Designing a Minibinder for a Putative Addiction Module Antidote Protein

A phenylalanine in a helix near the N-terminus marked the binding site on the target, a putative addiction module antidote protein from bacteria. Beyond it lay a tyrosine, several aliphatic side chains and a scattering of acidic residues. The binder was a 68-residue miniprotein. All structures and binding outcomes described here were computed, and none was measured.

Target sequence: MKRTKSFRKSLIKSLKDPVEAAGYLNAVLAEGDVALLLEALRDVAEAQRGIARLARRAKLNRANLYQMLSAHGNPRVHSLESVLKAFGLKIGVLPDPKSTHHRKAA

Starting binder: MPIGNQRYEDEDGLIMEFKAERNTIIVRADGREYVVKMKTEVTAENLAIMFEVAFRRAELKLEQEAAQ

The predicted pose of the binder on its target:
């Protein structure tokens, strides 16, 4: 890692790769913070040439997408799926090792 | 299990330092220190991506504080 590169610029560059984007988004999701997730989605959108291009690829209204990814956004699941698909990603569900515990008492 | 330190310098000479211990990442930047508690344990294998997440979490907290 070079001293002449900003940390943010290096992050955005890496997010052009869907594999790197998936890793970043999954690490953010593990933290369970919606505001952080929306920020992370904006980072990936920036790497993928911005919100306007994302809206076209996800077949979403641009104004709605901007509001959805804002600091106070609350995306519908369908909209999130469309955005991730436009990034070349899909939603998956995995067991949570920390939550998969003794549900049965007997 | 060594805990990593990483240092970055941006174009304006601002130095960012990251230190990790178990689930805690300390982010030092711009004369400020942010203690970020992660739900995921930091390891040598995930170190780089965990610093990226902690940085964004610290930035978000700073933005929220400035908005008050």
């Amino acid at each position: 890692m070079k001293r002449t590169k900003s940390f943010r610029k290096s992050l955005i560059k890496s997010l052009k790769d869907p594999v790197e984007a998936a890793g970043y988004l999954n690490a953010v999701l593990a933290e369970g913070d919606v505001a952080l997730l929306l920020e992370a989605l904006r980072d990936v959108a920036e790497a993928q040439r911005g919100i306007a291009r994302l809206a076209r690829r996800a077949k979403l209204n641009r104004a709605n997408l901007y509001q959805m990814l804002s600091a106070h956004g609350n995306p519908r699941v369908h909209s999130l799926e469309s955005v991730l698909k436009a990034f070349g990603l899909k939603i998956g569900v995995l067991p949570d090792p920390k939550s998969t515990h003794h549900r049965k008492a007997a | 299990m060594p805990i990593g330190n990483q240092r970055y310098e941006d174009e304006d000479g601002l130095i960012m330092e990251f230190k990790a211990e178990r689930n805690t990442i300390i982010v030092r930047a711009d004369g400020r220190e942010y203690v970020v508690k992660m739900k995921t344990e930091v390891t040598a294998e995930n170190l780089a991506i965990m610093f990226e997440v902690a940085f964004r979490r610290a930035e978000l907290k700073l933005e929220q504080e400035a908005a008050q």

In the starting model, binder Tyr8, Met16 and Phe18, on the first two strands, gathered around target Phe7. The binder's helix ran past target Tyr24 and Leu36, with binder Arg56 forming salt bridges to target Glu39 and Asp43. A binder loop met target Glu31. Each round edited the working design, the best sequence so far, and was judged against it.

Round 1. The edit p.Lys37Asn changed a residue on the binder's fourth strand that only grazed target Glu31. Predicted binding came out about equal to that of the working design, which was retained. Asn37 remained just as peripheral, and binder Lys39 lost a hydrogen bond to the Glu31 backbone. The positive charge at position 37 apparently contributed little.

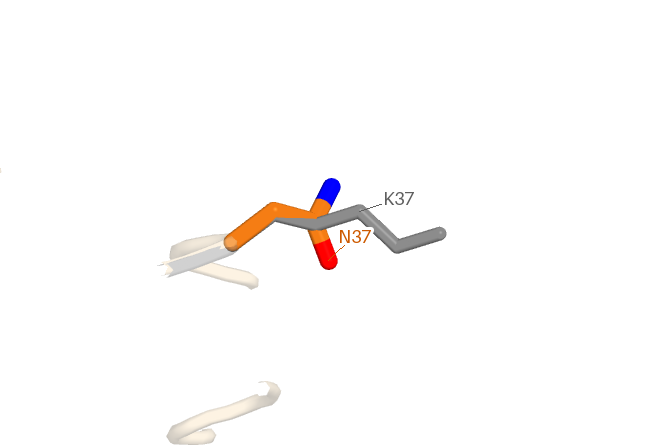
Binder edit p.Lys37Asn, with the old side chain gray and the new one orange; target residues, blue in the close-ups, are too distant to appear here. These views use one predicted model apiece and draw its polar contacts as dashes; the text follows the consensus of the predictions, so the two can differ.

Round 2. The edits p.Glu9Asn, p.Met38Arg and p.Glu52Lys were made together. Binder Glu9, on the first strand, brushed target Thr4 and Ser6; loop residue Met38 lay against target Glu31; and Glu52, in the helix, rested on target Phe7, Leu11 and Tyr24. Predicted affinity decreased, and the set was dropped. The variant could not be placed reliably on the target, and the loss could not be assigned to any one edit.

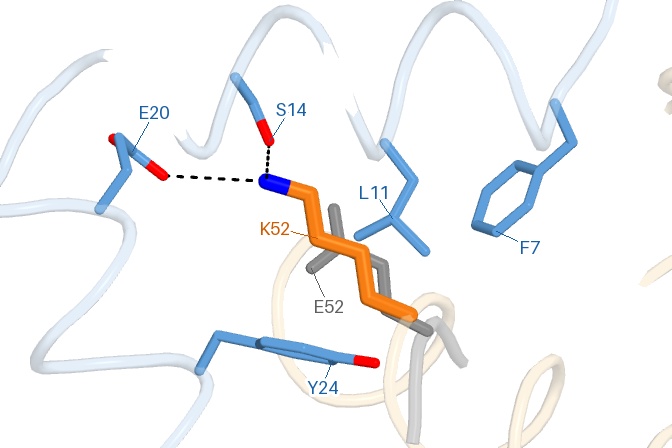
Binder edit p.Glu52Lys with target Phe7, Leu11, Ser14, Glu20 and Tyr24.

Round 3. The edit p.Tyr8Arg replaced a first-strand ring that leaned on target Phe7. The modelled complex was likely no different in strength, so the working design stood. Arg8 still met Phe7, but the binder shifted: its Thr40 gained a hydrogen bond to target Glu31 and its Glu59 reached target Thr4, while its Glu52 lost its packing. Arginine's flat guanidinium group can lie against an aromatic ring and may have stood in for tyrosine.

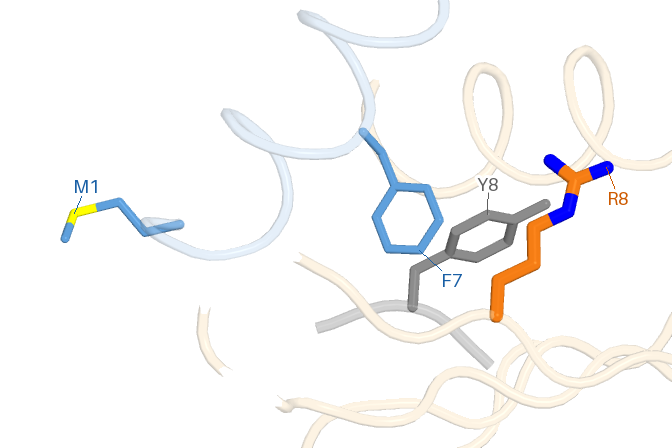
Binder edit p.Tyr8Arg with target Met1 and Phe7.

Round 4. The edits p.Tyr8Phe, p.Glu11Asp and p.Phe51Gln came together. Binder Tyr8 lay on target Phe7, helix residue Phe51 skimmed the same ring, and loop residue Glu11 had no regular partner. Afterward, the predicted affinity was lower, and the edits were discarded. No dependable binding arrangement emerged. The missing hydroxyl at position 8, the shorter acid at 11 and the lost ring at 51 could not be weighed separately.

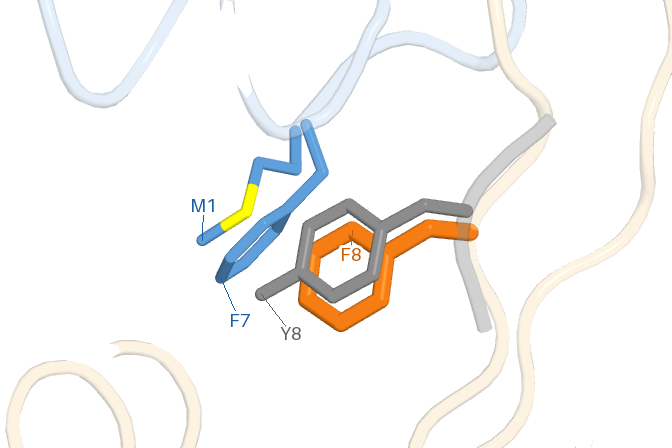
Binder edit p.Tyr8Phe, laid onto the earlier design's pose, with target Met1 and Phe7.

Round 5. The edit p.Leu60Ala shortened a helix side chain that covered target Ala35 and Leu36. Binding came out weaker in the prediction, and leucine stayed. The binder's placement became uncertain, probably because a lone methyl group could not reach this nonpolar patch.

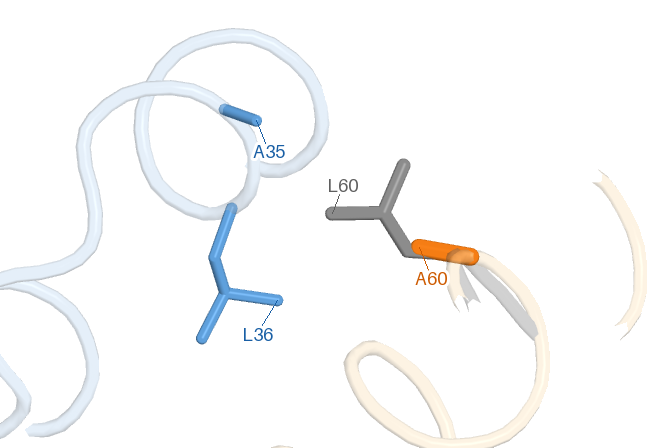
Binder edit p.Leu60Ala with target Ala35 and Leu36.

Round 6. The edit p.Glu52Leu removed a charge from the helix position facing target Phe7, Leu11 and Tyr24. Computed affinity matched that of the working design, and the edit was not adopted. Leu52 touched the same three residues. Binder Leu62 reached target Met1, but binder Ile49 and Val53 lost contact with target Tyr24 and Val28, respectively. Extra hydrophobicity alone seemed to offer no net benefit.

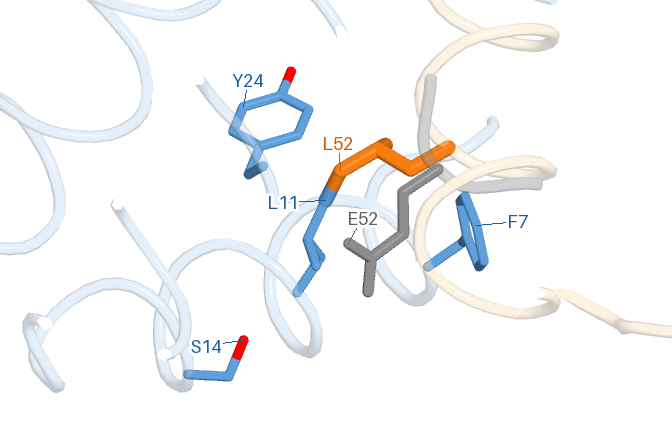
Binder edit p.Glu52Leu with target Phe7, Leu11, Ser14 and Tyr24.

Round 7. The edit p.Lys39Met altered a loop residue that lay against target Glu31, hydrogen-bonded to the Glu31 backbone, and used its own backbone to bond with target Glu31 and Lys98. The complex was predicted to be looser, and lysine was kept. The model gave no trustworthy position for the variant. Methionine has similar reach but lacks the charged amino group, which probably suited this acidic neighborhood.

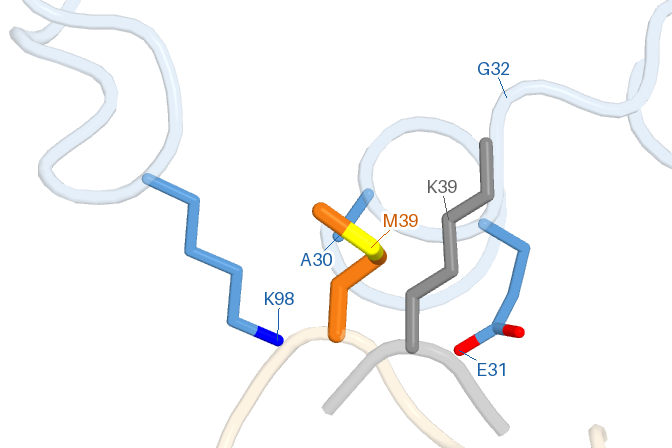
Binder edit p.Lys39Met with target Ala30, Glu31, Gly32 and Lys98.

Round 8. The edit p.Phe55Ala removed a helix ring that pressed on target Phe7. After this edit, the expected affinity was lower, so the working design was unchanged. The binder no longer settled convincingly on the target, suggesting that the contact between the two rings helped anchor it.

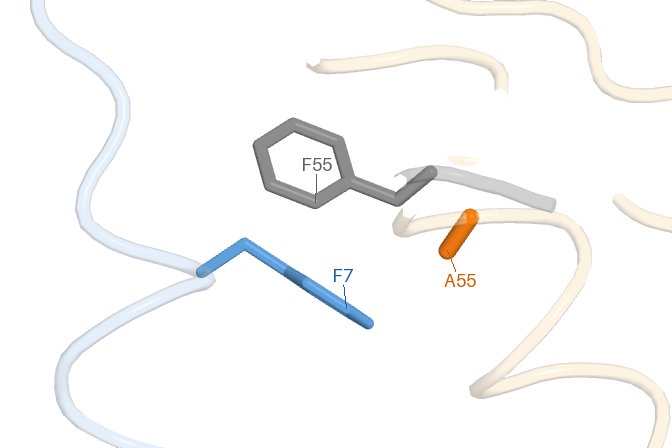
Binder edit p.Phe55Ala with target Phe7.

Round 9. The edit p.Lys37Arg kept the positive charge on the fourth strand, at the fringe of target Glu31. Predicted binding came out about equal, and the edit was set aside. Arg37 was equally marginal, and binder Lys39 lost its backbone hydrogen bond to target Lys98. As with asparagine, the side chain seemed too remote to matter.

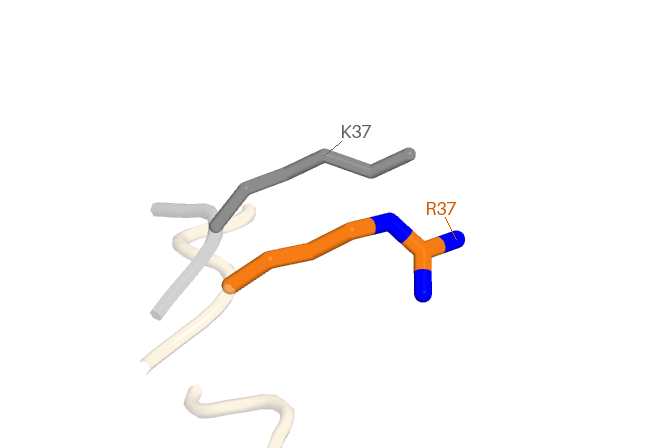
Binder edit p.Lys37Arg, with no target residue near enough to be drawn.

Round 10. The edit p.Glu52Lys, now alone, reversed the charge of the helix residue resting on target Phe7, Leu11 and Tyr24. Predicted affinity increased, and this variant became the working design. Lys52 lay along Leu11 and Tyr24 and hydrogen-bonded to target Ser14. Binder Thr40 also bonded to target Glu31, and binder Phe55 reached target Arg8. Lysine probably fitted because it combined a nonpolar stem with a hydrogen-bonding tip, which leucine lacked. The loss in round 2 therefore seemed to involve the accompanying edits.

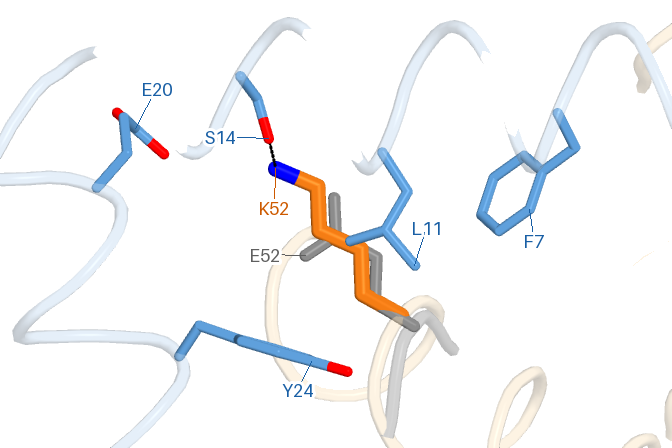
Binder edit p.Glu52Lys with target Phe7, Leu11, Ser14, Glu20 and Tyr24.

Round 11. The edit p.Leu60Tyr enlarged the helix residue that now rested on target Ala35. The modelled complex was likely tighter, and the edit was carried forward. Tyr60 kept that contact. Farther away, binder Asp12 gained hydrogen bonds to the side chain and backbone of target Ser6, and binder Leu14 met target Phe7, while binder Phe18 and Met38 lost their packing. Together with the alanine result, this suggested that position 60 needed bulk, although the local contacts alone did not explain the gain.

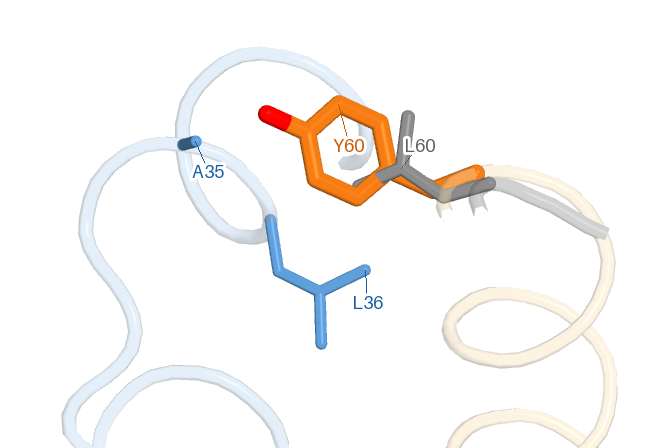
Binder edit p.Leu60Tyr with target Ala35 and Leu36.

Round 12. The edit p.Glu41Lys reversed the charge of a loop residue with no lasting target contact. Afterward, the predicted affinity was much lower, and glutamate stayed. Lys41 found no partner either. Binder Asp12 lost its hold on target Arg3 and the Ser6 backbone, and binder Phe18 replaced Leu14 against target Phe7. Nothing at the edited position accounted for so large an effect.

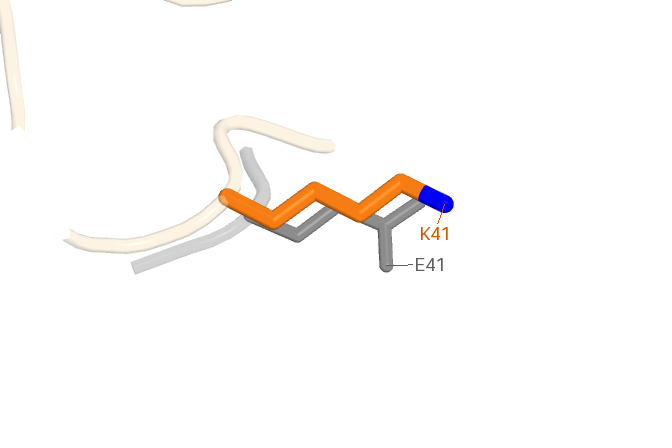
Binder edit p.Glu41Lys, with no target residue near enough to be drawn.

Round 13. The edit p.Met38Phe put a ring into the loop where methionine now only brushed target Glu31. Predicted binding came out far weaker, and the edit was rejected. Phe38 did pack against Glu31, but binder Asp12 lost both bonds to target Ser6, and binder Lys52 lost a contact with target Phe7. The rigid ring may have gained its local contact by displacing the rest of the binder.

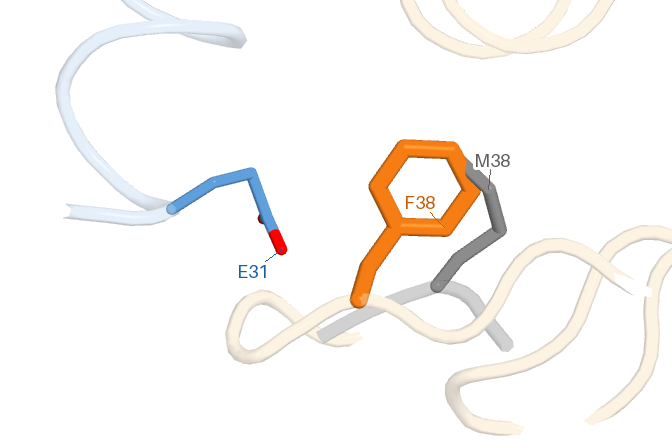
Binder edit p.Met38Phe with target Glu31.

Round 14. The edits p.Leu14Ser, p.Ala29Arg and p.Leu62Ile were combined. Binder Leu14, on the second strand, lay on target Phe7; Ala29, on the third, grazed target Thr4; and Leu62, in the helix, skimmed target Met1. Computed affinity decreased, and none was kept. The three new residues made no consistent target contact, and binder Asp12 came away from target Arg3 and Ser6. Losing leucine beside Phe7 was a plausible cause, but it was not tested alone.

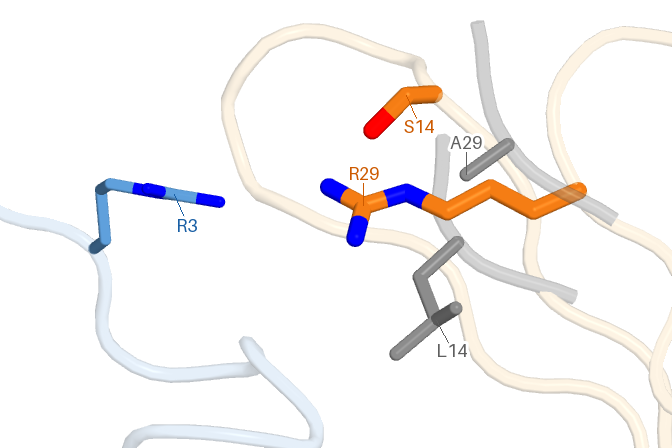
Binder edits p.Leu14Ser and p.Ala29Arg, with the old binder laid onto the new pose, beside target Arg3.

Round 15. The edit p.Phe55Ile replaced the helix ring that by now spanned target Thr4, Phe7, Arg8 and Leu11. The complex was predicted to be much looser, and phenylalanine remained. Ile55 touched only Phe7, and binder Lys52 lost target Leu11 and Ser14. New packing by binder Met38 and Ile49 evidently did not compensate. Like alanine, isoleucine probably lacked the breadth to cover this surface.

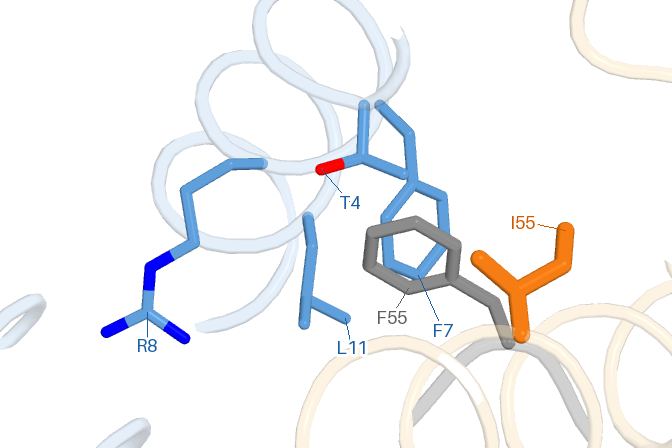
Binder edit p.Phe55Ile with target Thr4, Phe7, Arg8 and Leu11.

Round 16. The edits p.Tyr8Ser, p.Lys39Asp and p.Lys52Arg changed three interface residues. Binder Tyr8 lay on target Phe7, and Lys39 held target Glu31. Binder Lys52 touched target Phe7, Leu11 and Tyr24, bonded to Ser14, and now formed a salt bridge with target Glu20. After these edits, the expected affinity was far lower, and all were discarded. No reliable complex was modelled. Removing a ring and placing an acid beside Glu31 were both plausible liabilities, but no single edit could be blamed.

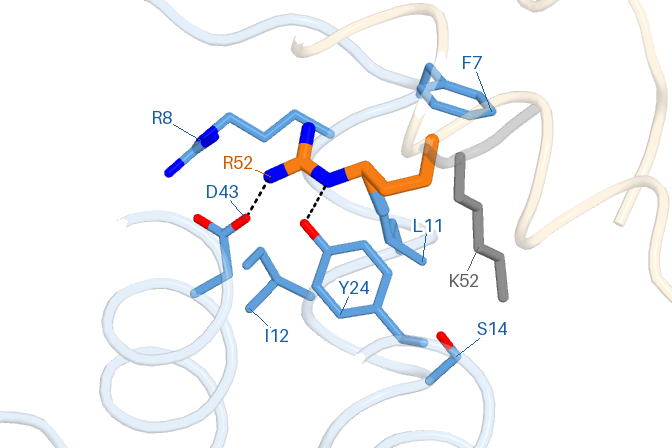
Binder edit p.Lys52Arg with nearby target residues, including Phe7, Leu11, Ser14 and Tyr24.

Round 17. The edit p.Tyr8Leu exchanged the first-strand ring on target Phe7 for a branched aliphatic group. Predicted binding came out much weaker, and tyrosine was retained. Leu8 still touched Phe7, but binder Leu14 gave way there to Phe18, and binder Asp12 lost its bonds to target Ser6. Since arginine had been tolerated in the starting design, a long side chain with a flat, polar end may have mattered more than hydrophobicity.

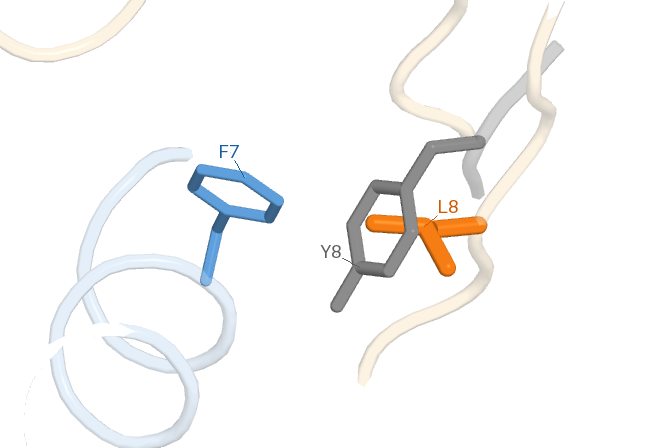
Binder edit p.Tyr8Leu, with the old binder laid onto the new pose, beside target Phe7.

Round 18. The edit p.Leu62Lys added a charge late in the helix, where leucine lightly touched target Met1. Predicted affinity decreased, and the edit was dropped. Lys62 had no regular partner, and binder Asp12 again lost target Arg3 and Ser6. A charged group may have suited the methionine side chain poorly, although so light a contact explained little.

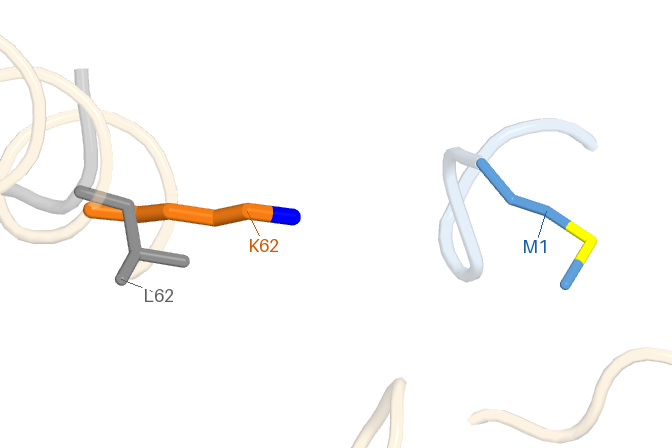
Binder edit p.Leu62Lys with target Met1.

Round 19. The edits p.Met1Gln, p.Pro2Arg and p.Ala58Val changed the binder's first two residues and one helix residue, none of which had a persistent target contact. The modelled complex was likely tighter, and all three were adopted. Gln1 and Arg2 stayed clear of the target, while Val58 packed against target Met1. Binder Leu14, Glu59 and Tyr60 gained contacts with target Thr4, Arg8 and Glu39, respectively. Valine's added nonpolar surface offered a possible explanation, but its effect was not isolated.

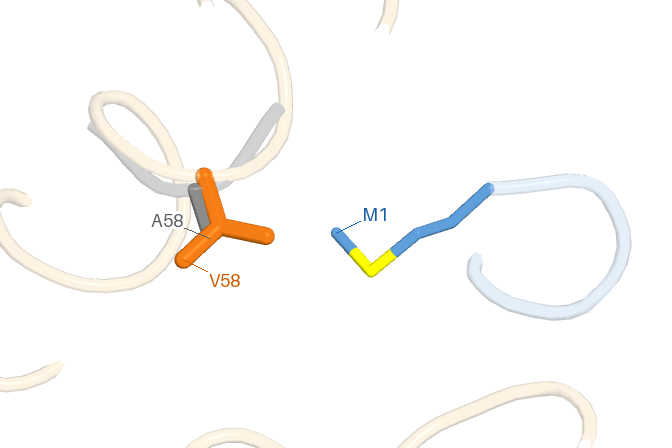
Binder edit p.Ala58Val with target Met1.

This last variant was the best design overall, carrying p.Met1Gln, p.Pro2Arg, p.Glu52Lys, p.Ala58Val and p.Leu60Tyr. Its interface was modelled with confidence, and its predicted binding was far stronger than that of the starting binder.

Final binder: QRIGNQRYEDEDGLIMEFKAERNTIIVRADGREYVVKMKTEVTAENLAIMFKVAFRRVEYKLEQEAAQ

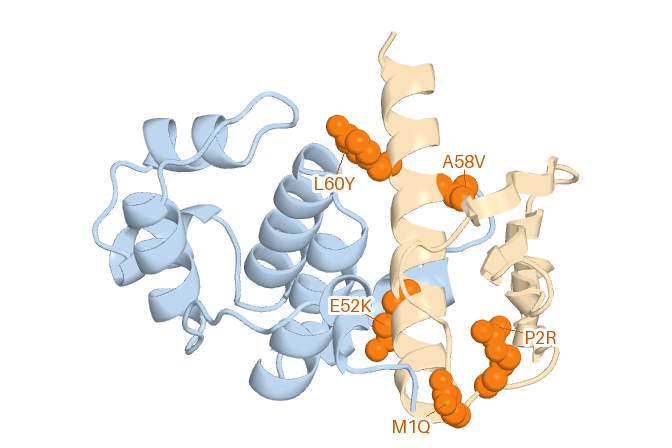
The final complex, with the target pale blue, the binder pale orange, and side chains that differ from the start shown as orange spheres.

The predictions favored a binder that enclosed target Phe7, with a broad aromatic ring at binder position 55, tyrosine at 8, and nonpolar support from Leu14 and Met16. They favored lysine at binder position 52, its stem on target Leu11 and Tyr24 and its tip by Ser14 and Glu20. They also favored a large side chain at 60, over target Ala35, and lysine at 39, beside target Glu31. In the final model, binder Val58 and Leu62 covered target Met1, while binder Arg56, Arg57 and Glu59 paired with opposite charges on the target, though these salt bridges were never tested directly.

The predictions disfavored smaller side chains at binder positions 55 and 60, leucine at 8, phenylalanine at 38, methionine at 39, and lysine at 41 or 62. Several variants with weaker predicted binding lost hydrogen bonds between binder Asp12 and target Ser6, even when edited far from that loop, so the favored designs kept this contact along with the packing around target Phe7.